Mutations in a minibinder against a Microbacteriaceae carboxymuconolactone decarboxylase family protein

The target was a carboxymuconolactone decarboxylase family protein from Microbacteriaceae.

Target sequence: MEPVERLRRLAVDGEHSRSLAPRSLDGRSLALSRIAALIAVGGPEASFGSEVDAAISEGATAEEIVDVLAGVIPVAGMPRAVAAAPKLALALGYDDLLEAD

Starting binder sequence: SEDSEEKEMEIMMMMMNVLMEIGEEQFEAQGPDSPEAKKEYEKFQEELEKELEDFKEKYEERREERKKRKEEEEEE

Co-folded model of the target and the binder:
């Protein structure tokens, strides 16, 4: 898909974001990017749960997610990172019930 | 489950250690003799401790609930 067509889909179908998954960015990178955005905006616990689940489903590791937390500090600030830590810890623990880890 | 909660705590501790290291580096970089840097560092430490304490309290509550449920099952 051409990049301009992808941008047009996002502009027109914004309320159906699930159908607009980027084709040039893999699912793992997208999920990690969304986690970084949630840290920066101070997102709710449920949103962290959803995006961590997506990242794990795409092969991300807990260590990579902790790297995202540390890596956004220069952009998002330390207070945002501190507030996000417990939400990420809960999100990473909940998925193990289905994986038996 | 117990395994899930233990993993949550391990991840929380890992994140706390990482944040402590970065916070110390930022404090040193700002000039640790600066009153503003000291105030910011103290606030950071208080916020970090508060998040960890809140997390530990929830962790202990879930452990106690599981323990109580297990004892009730054994008595039945």
């Amino acid at each position: 898909m051409e990049p301009v067509e992808r941008l047009r889909r996002l502009a027109v179908d914004g309320e159906h974001s699930r159908s607009l998954a980027p084709r040039s960015l893999d699912g793992r990178s997208l999920a990690l990017s969304r986690i970084a955005a949630l840290i920066a905006v101070g997102g709710p616990e449920a949103s962290f749960g959803s995006e961590v689940d997506a990242a794990i489903s795409e092969g991300a590791t807990a260590e990579e997610i902790v790297d995202v937390l540390a890596g956004v500090i220069p952009v998002a600030g330390m207070p945002r990172a501190v507030a996000a830590a417990p939400k990420l810890a809960l999100a990473l623990g909940y998925d193990d019930l289905l994986e038996a880890d | 489950s117990e395994d899930s909660e233990e993993k949550e705590m391990e991840i929380m501790m890992m994140m706390m250690n990482v944040l402590m290291e970065i916070g110390e580096e930022q404090f040193e970089a700002q000039g640790p003799d600066s009153p503003e840097a000291k105030k910011e560092y103290e606030k950071f430490q208080e916020e970090l401790e508060k998040e960890l304490e809140d997390f530990k309290e929830k962790y202990e509550e879930r452990r106690e609930e599981r323990k109580k449920r297990k004892e009730e099952e054994e008595e039945e």

All structures and binding effects were predicted computationally, and none was measured.

Step 1. Mutating the binder from K to R at position 7 and E to Q at position 47 increased predicted affinity. Both original residues had only grazed the target, whereas R7 and Q47 hydrogen-bonded to its backbone at G93 and P79, respectively. Either bond may have contributed, and this design became the template.

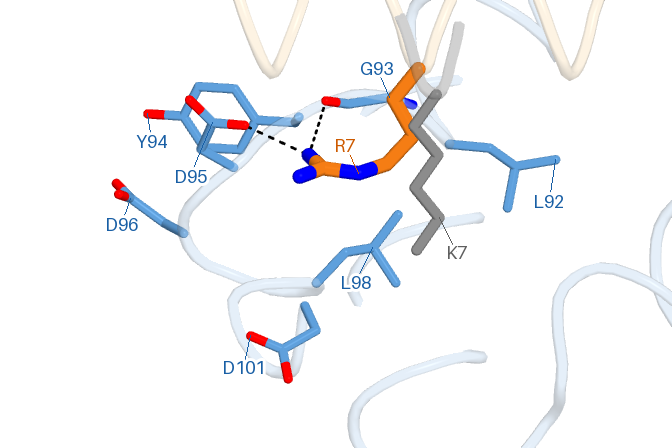
K (gray) to R (orange) at binder position 7, with target residues including L92, G93 and D95 in blue. The close-ups each come from a single predicted structure, whose polar contacts are dashed; only those that persist from model to model count as bonds in the text.

Step 2. With S to Y at position 1 and M to E at position 12, predicted binding was much weaker than the template's. Position 1 made no lasting contact in either form. M12 had lain against target A85, P86 and A89, but E12 reached only P86, suggesting that a carboxylate suited this nonpolar patch poorly.

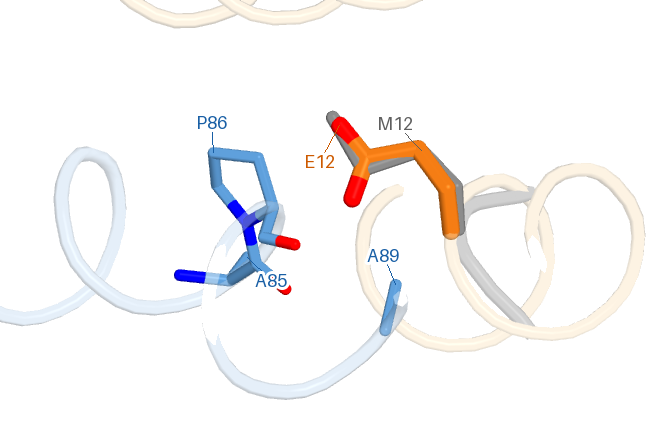
M to E at position 12, beside target A85, P86 and A89.

Step 3. E to A at position 8, M to I at position 15 and Y to V at position 59 together improved the modelled interface. I15 exchanged target L69 for A89, while A8 and V59 made only light contact. Binder S4 and E5 newly engaged target Y94, possibly because the small A8 left room. All three mutations entered the template.

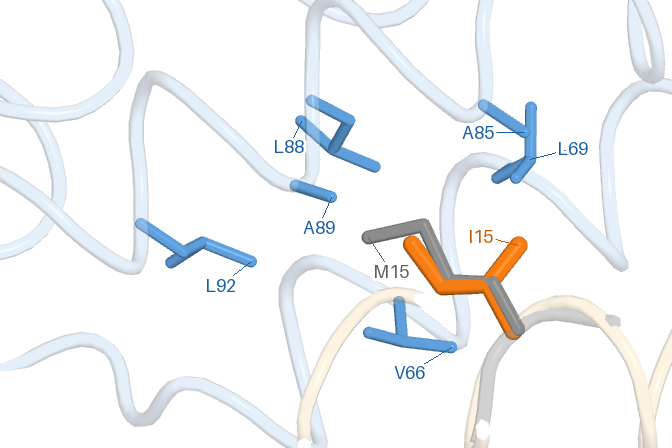
M to I at position 15, among target V66, L69, A85, L88 and A89.

Step 4. A to V at position 8, F to W at position 55 and R to M at position 66 were predicted to be strongly deleterious in combination. V8 and M66 reached target L97, but W55 lost A89, and binder S4 and E5 released target Y94. The added bulk at 8 or 55 may have disturbed the fit, and the template was retained.

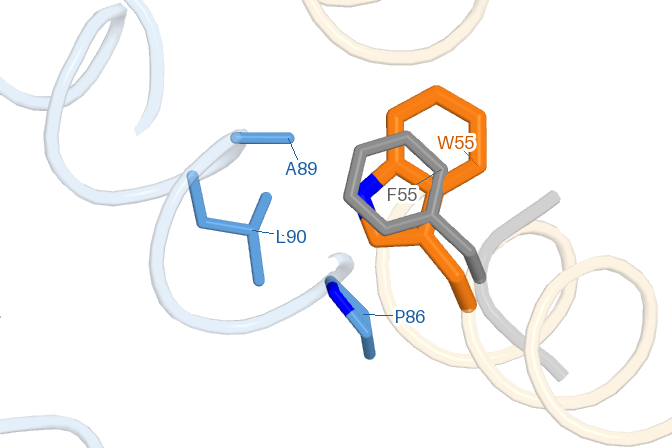
F to W at position 55, near target P86, A89 and L90.

Step 5. V to L at position 18 with R to Y at position 62 was predicted to be neutral and was not adopted. L18 rested more fully on target A70. Y62 replaced the salt bridge to target E45 with a hydrogen bond and stayed against L90 and Y94, so a positive charge here appeared dispensable.

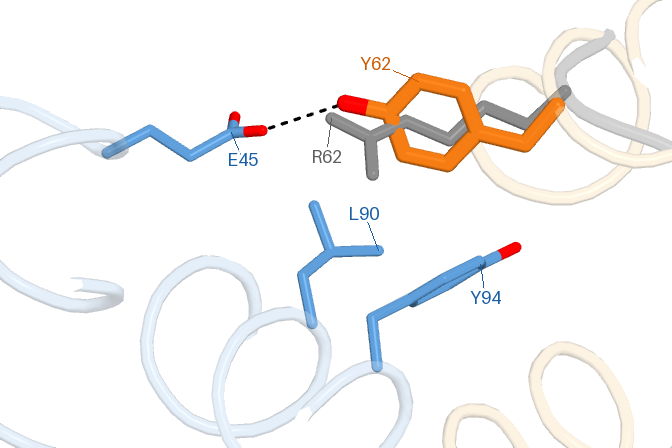
R to Y at position 62, with target E45, L90 and Y94.

Step 6. After E to D at position 5, G to A at position 23 and R to H at position 62, predicted affinity was essentially unchanged, and the template stood. The shorter D5 preserved the hydrogen bond to target Y94, and A23 remained peripheral. H62 lost target E45 and L90, perhaps offset by new packing of binder A8 and E51.

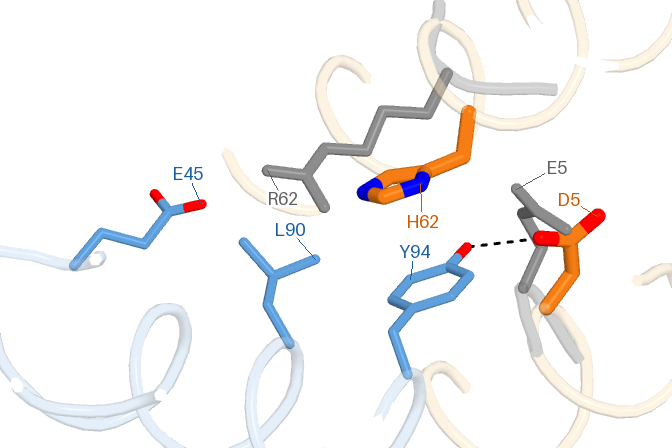
R to H at position 62 and E to D at position 5, around target E45, L90 and Y94.

Step 7. A variant carrying R to I at position 7, F to I at position 44 and E to D at position 51 was predicted to bind worse and was dropped. Nonpolar I7 could not reproduce arginine's hydrogen bonds to the target backbone at G93 and D95, or its salt bridge to E99. The smaller I44 and D51 both drew back from target V82.

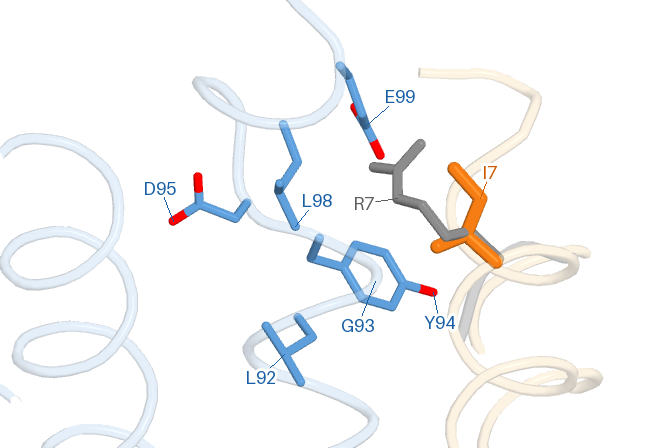
R to I at position 7, facing target G93, D95 and E99.

Step 8. L to Q at position 19, Q to E at position 47 and R to T at position 66 decreased predicted affinity and were discarded. Q19 hydrogen-bonded to the backbone of target A81, but put a polar amide in hydrophobic surroundings. E47, lacking glutamine's donor group, lost the bond to target P79, and T66 made no stable contact.

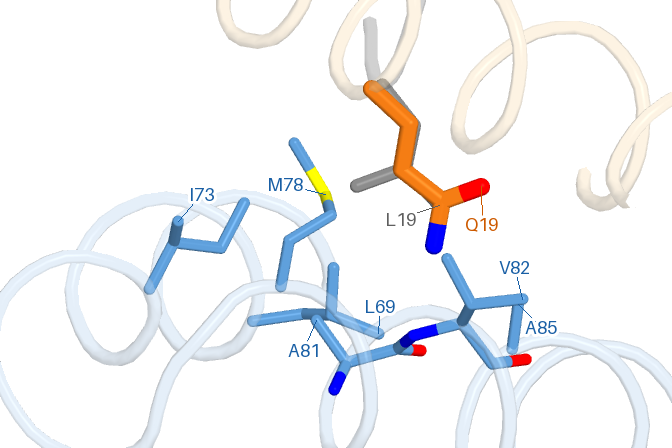
L to Q at position 19, near target M78, A81 and V82.

Step 9. On mutation of E to L at position 5 and F to N at position 55, the modelled interface deteriorated sharply. L5 lost the hydrogen bond to target Y94, and binder R7 lost its salt bridge. Small, polar N55 kept target P86 but not A89 or L90, probably leaving hydrophobic surface uncovered. Neither mutation was kept.

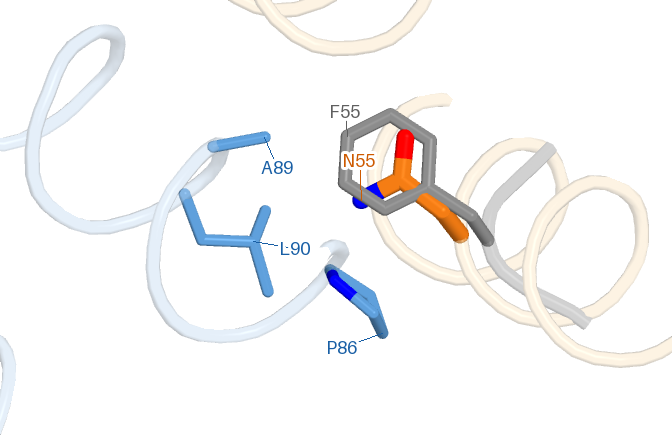
F to N at position 55, opposite target P86, A89 and L90.

Step 10. L to S at position 19 plus E to F at position 51 made predicted binding far weaker, leaving the template in place. The binder could not be positioned reliably, so no new contacts could explain the result. In the template, both L19 and E51 had lain against target V82.

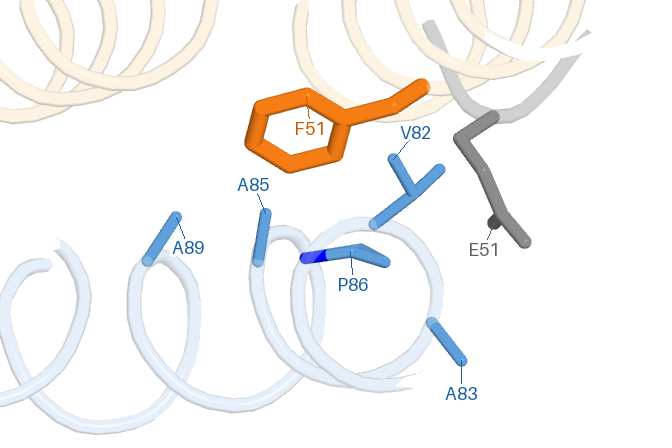
E to F at position 51, with target V82, A83 and P86.

Step 11. S to Y at position 4, E to L at position 5 and I to L at position 15 were predicted to be neutral overall and were not retained. Y4 stayed against target Y94, and L15 added L69 to isoleucine's contacts. L5 again lacked its hydrogen bond, and its tolerance here pointed to N55 as the likelier liability in step 9.

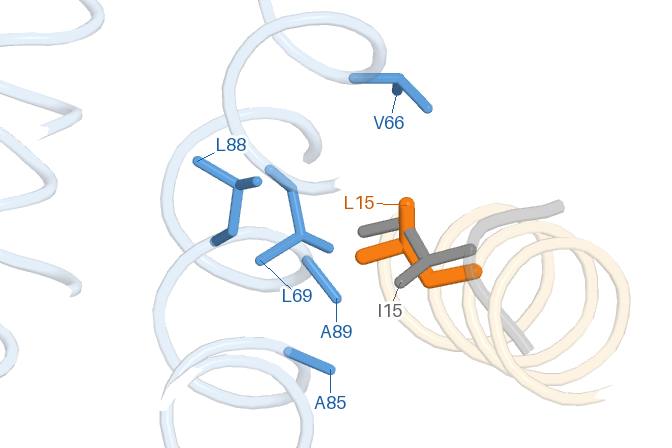
I to L at position 15, among target V66, L69, A85 and L88.

Step 12. R to K at position 7, V to K at position 18 and V to N at position 59 left predicted affinity about level, so the template remained. K7 lost arginine's polar bonds, and N59 made no persistent contact. K18 packed against target V66 and formed a salt bridge with D67, which may have compensated.

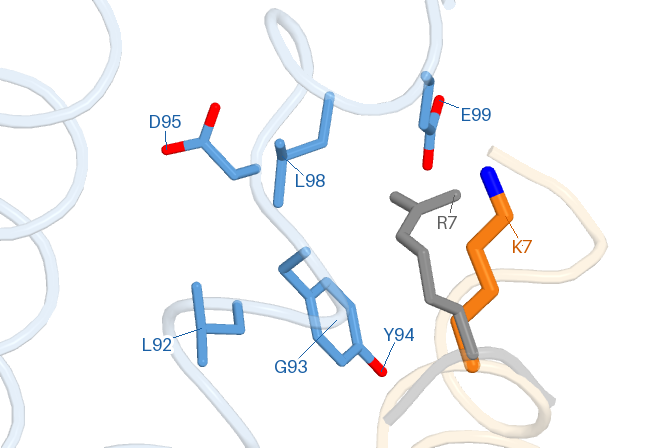
R to K at position 7, beside target G93, D95 and E99.

Step 13. With D to F at position 3, R to Y at position 7 and V to I at position 18, predicted binding was similar to that of the template, which was kept. Y7 traded polar bonds for packing against target L92 and D96, I18 remained marginal, and binder E5 left target Y94. F3 newly covered target L90, G93 and Y94, plausibly balancing the losses.

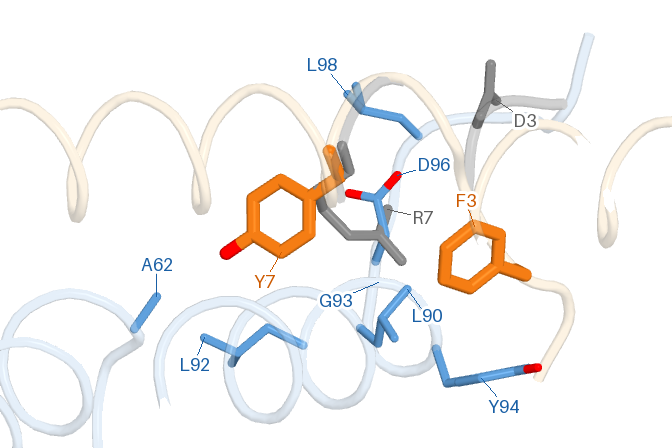
R to Y at position 7 and D to F at position 3, near target L90, L92, Y94 and D96.

Step 14. F to R at position 44 with Q to I at position 47 was predicted to be deleterious and was set aside. R44 kept target M78 but lost V82, while the I47 side chain could not hydrogen-bond to P79. Binder I22 and E51 also lost packing, consistent with a looser fit over this hydrophobic stretch.

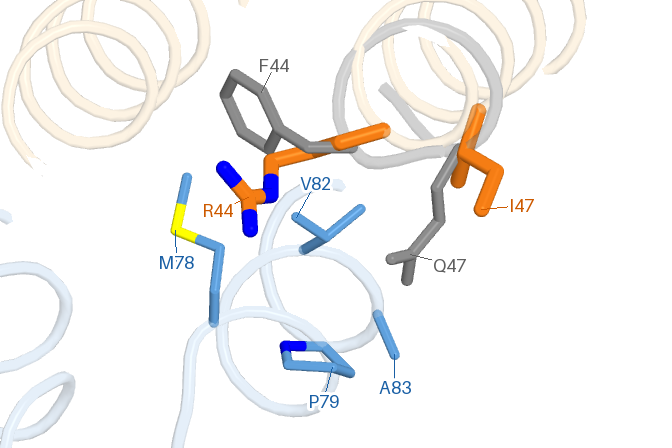
F to R at position 44 and Q to I at position 47, with target M78, P79 and V82.

Step 15. When R to Y at position 7 accompanied G to L at position 23, predicted affinity decreased, and the template was unchanged. Y7 again lacked arginine's polar bonds, this time without F3. L23 settled against target M78 and may have crowded its neighbours, since binder I22 lost that contact and binder L19 and F44 lost target V82.

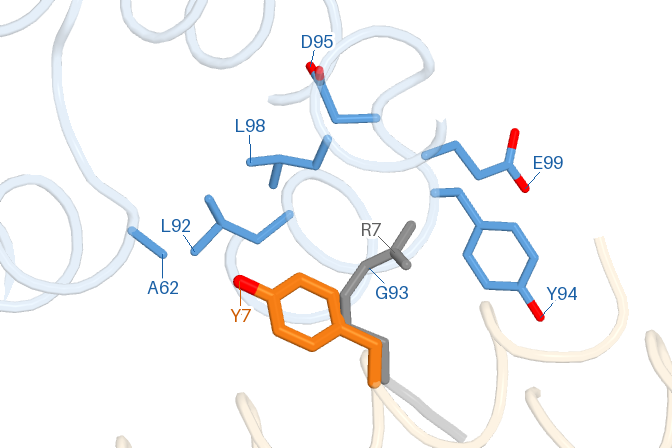
R to Y at position 7, alongside target L92, G93 and L98.

Step 16. M to P at position 12, G to K at position 23 and F to V at position 55 greatly weakened predicted binding and were rejected. The binder shifted, and although K23 reached target M78, P12 had no stable contact and V55 lost A89. Proline, which lacks a backbone amide hydrogen, may also have distorted the first helix.

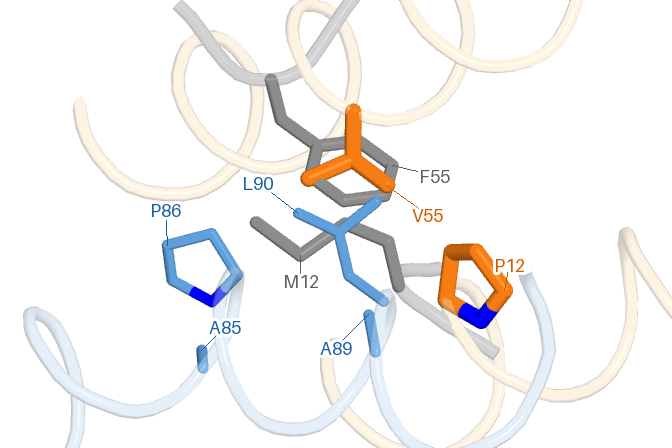
F to V at position 55 and M to P at position 12, opposite target A85, P86, A89 and L90.

Step 17. The design with I to W at position 15 and Q to F at position 47 was predicted to bind much worse and was not carried forward. W15 gained target L69 but lost L88 and A89, suggesting that the indole was too large for this site. F47 touched target V82 but gave up the hydrogen bond to P79.

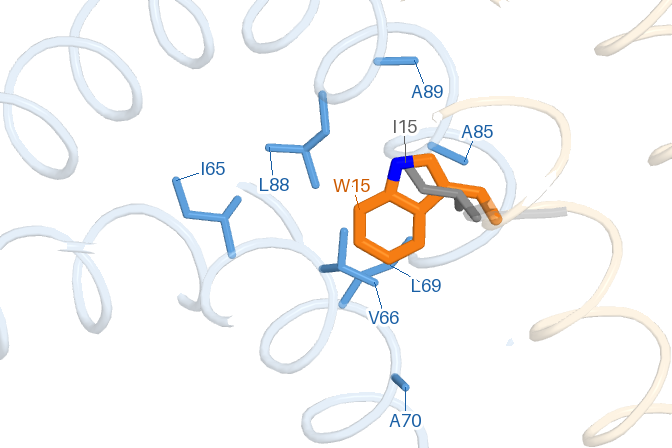
I to W at position 15, among target V66, L69, L88 and A89.

Step 18. Following A to M at position 8 and F to W at position 44, the modelled interface deteriorated. M8 lay against target L90, G93 and Y94, apparently displacing binder S4 and E5 from the last of these. W44, although still aromatic, lost target V82.

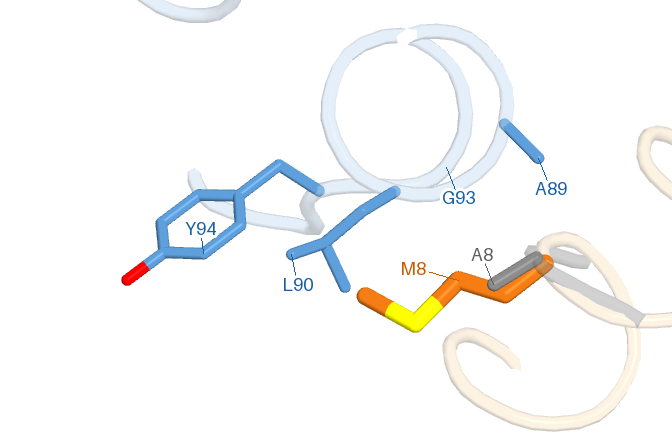
A to M at position 8, near target L90, G93 and Y94.

The template from step 3 was the best design overall, with much stronger predicted binding than the starting binder. It carried K to R at position 7, E to A at position 8, M to I at position 15, E to Q at position 47 and Y to V at position 59.

Final binder sequence: SEDSEERAMEIMMMIMNVLMEIGEEQFEAQGPDSPEAKKEYEKFQEQLEKELEDFKEKVEERREERKKRKEEEEEE

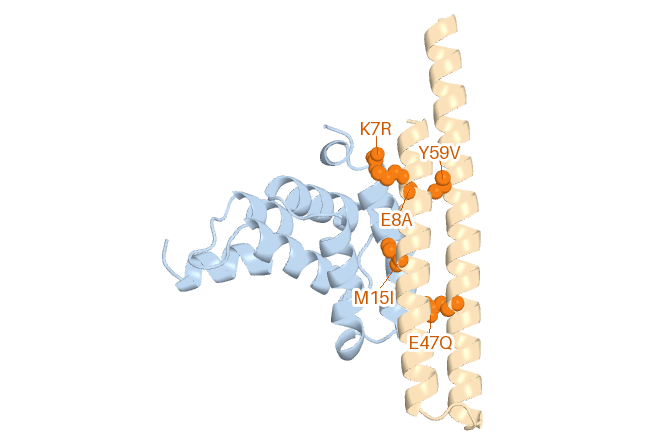
The final complex, with the target in pale blue, the binder in pale orange and the mutated side chains as orange spheres.

The predictions favored a closely fitted hydrophobic face formed by two binder helices, although mutations were always combined and individual preferences remained inferences. Binder I11, M12 and a medium-sized aliphatic residue at 15 (I or L) covered the target around A85, A89 and L92. Binder L19, I22, F44 and L48 covered the region around target M78 and V82, while binder F55 spanned target P86, A89 and L90.

At the margins, the models favored a small residue at binder position 8 and hydrogen-bond donors, Q47 and R7, facing the target backbone. R7 appeared replaceable when new contacts arose elsewhere, and positions 5, 18 and 62 tolerated varied side chains. The predictions argued against replacing F44 or F55, even with tryptophan, or exchanging Q47 for a residue without a donor group. They also disfavored glutamate or proline at 12, polar residues at 19, tryptophan at 15, and bulky side chains at 8 or 23.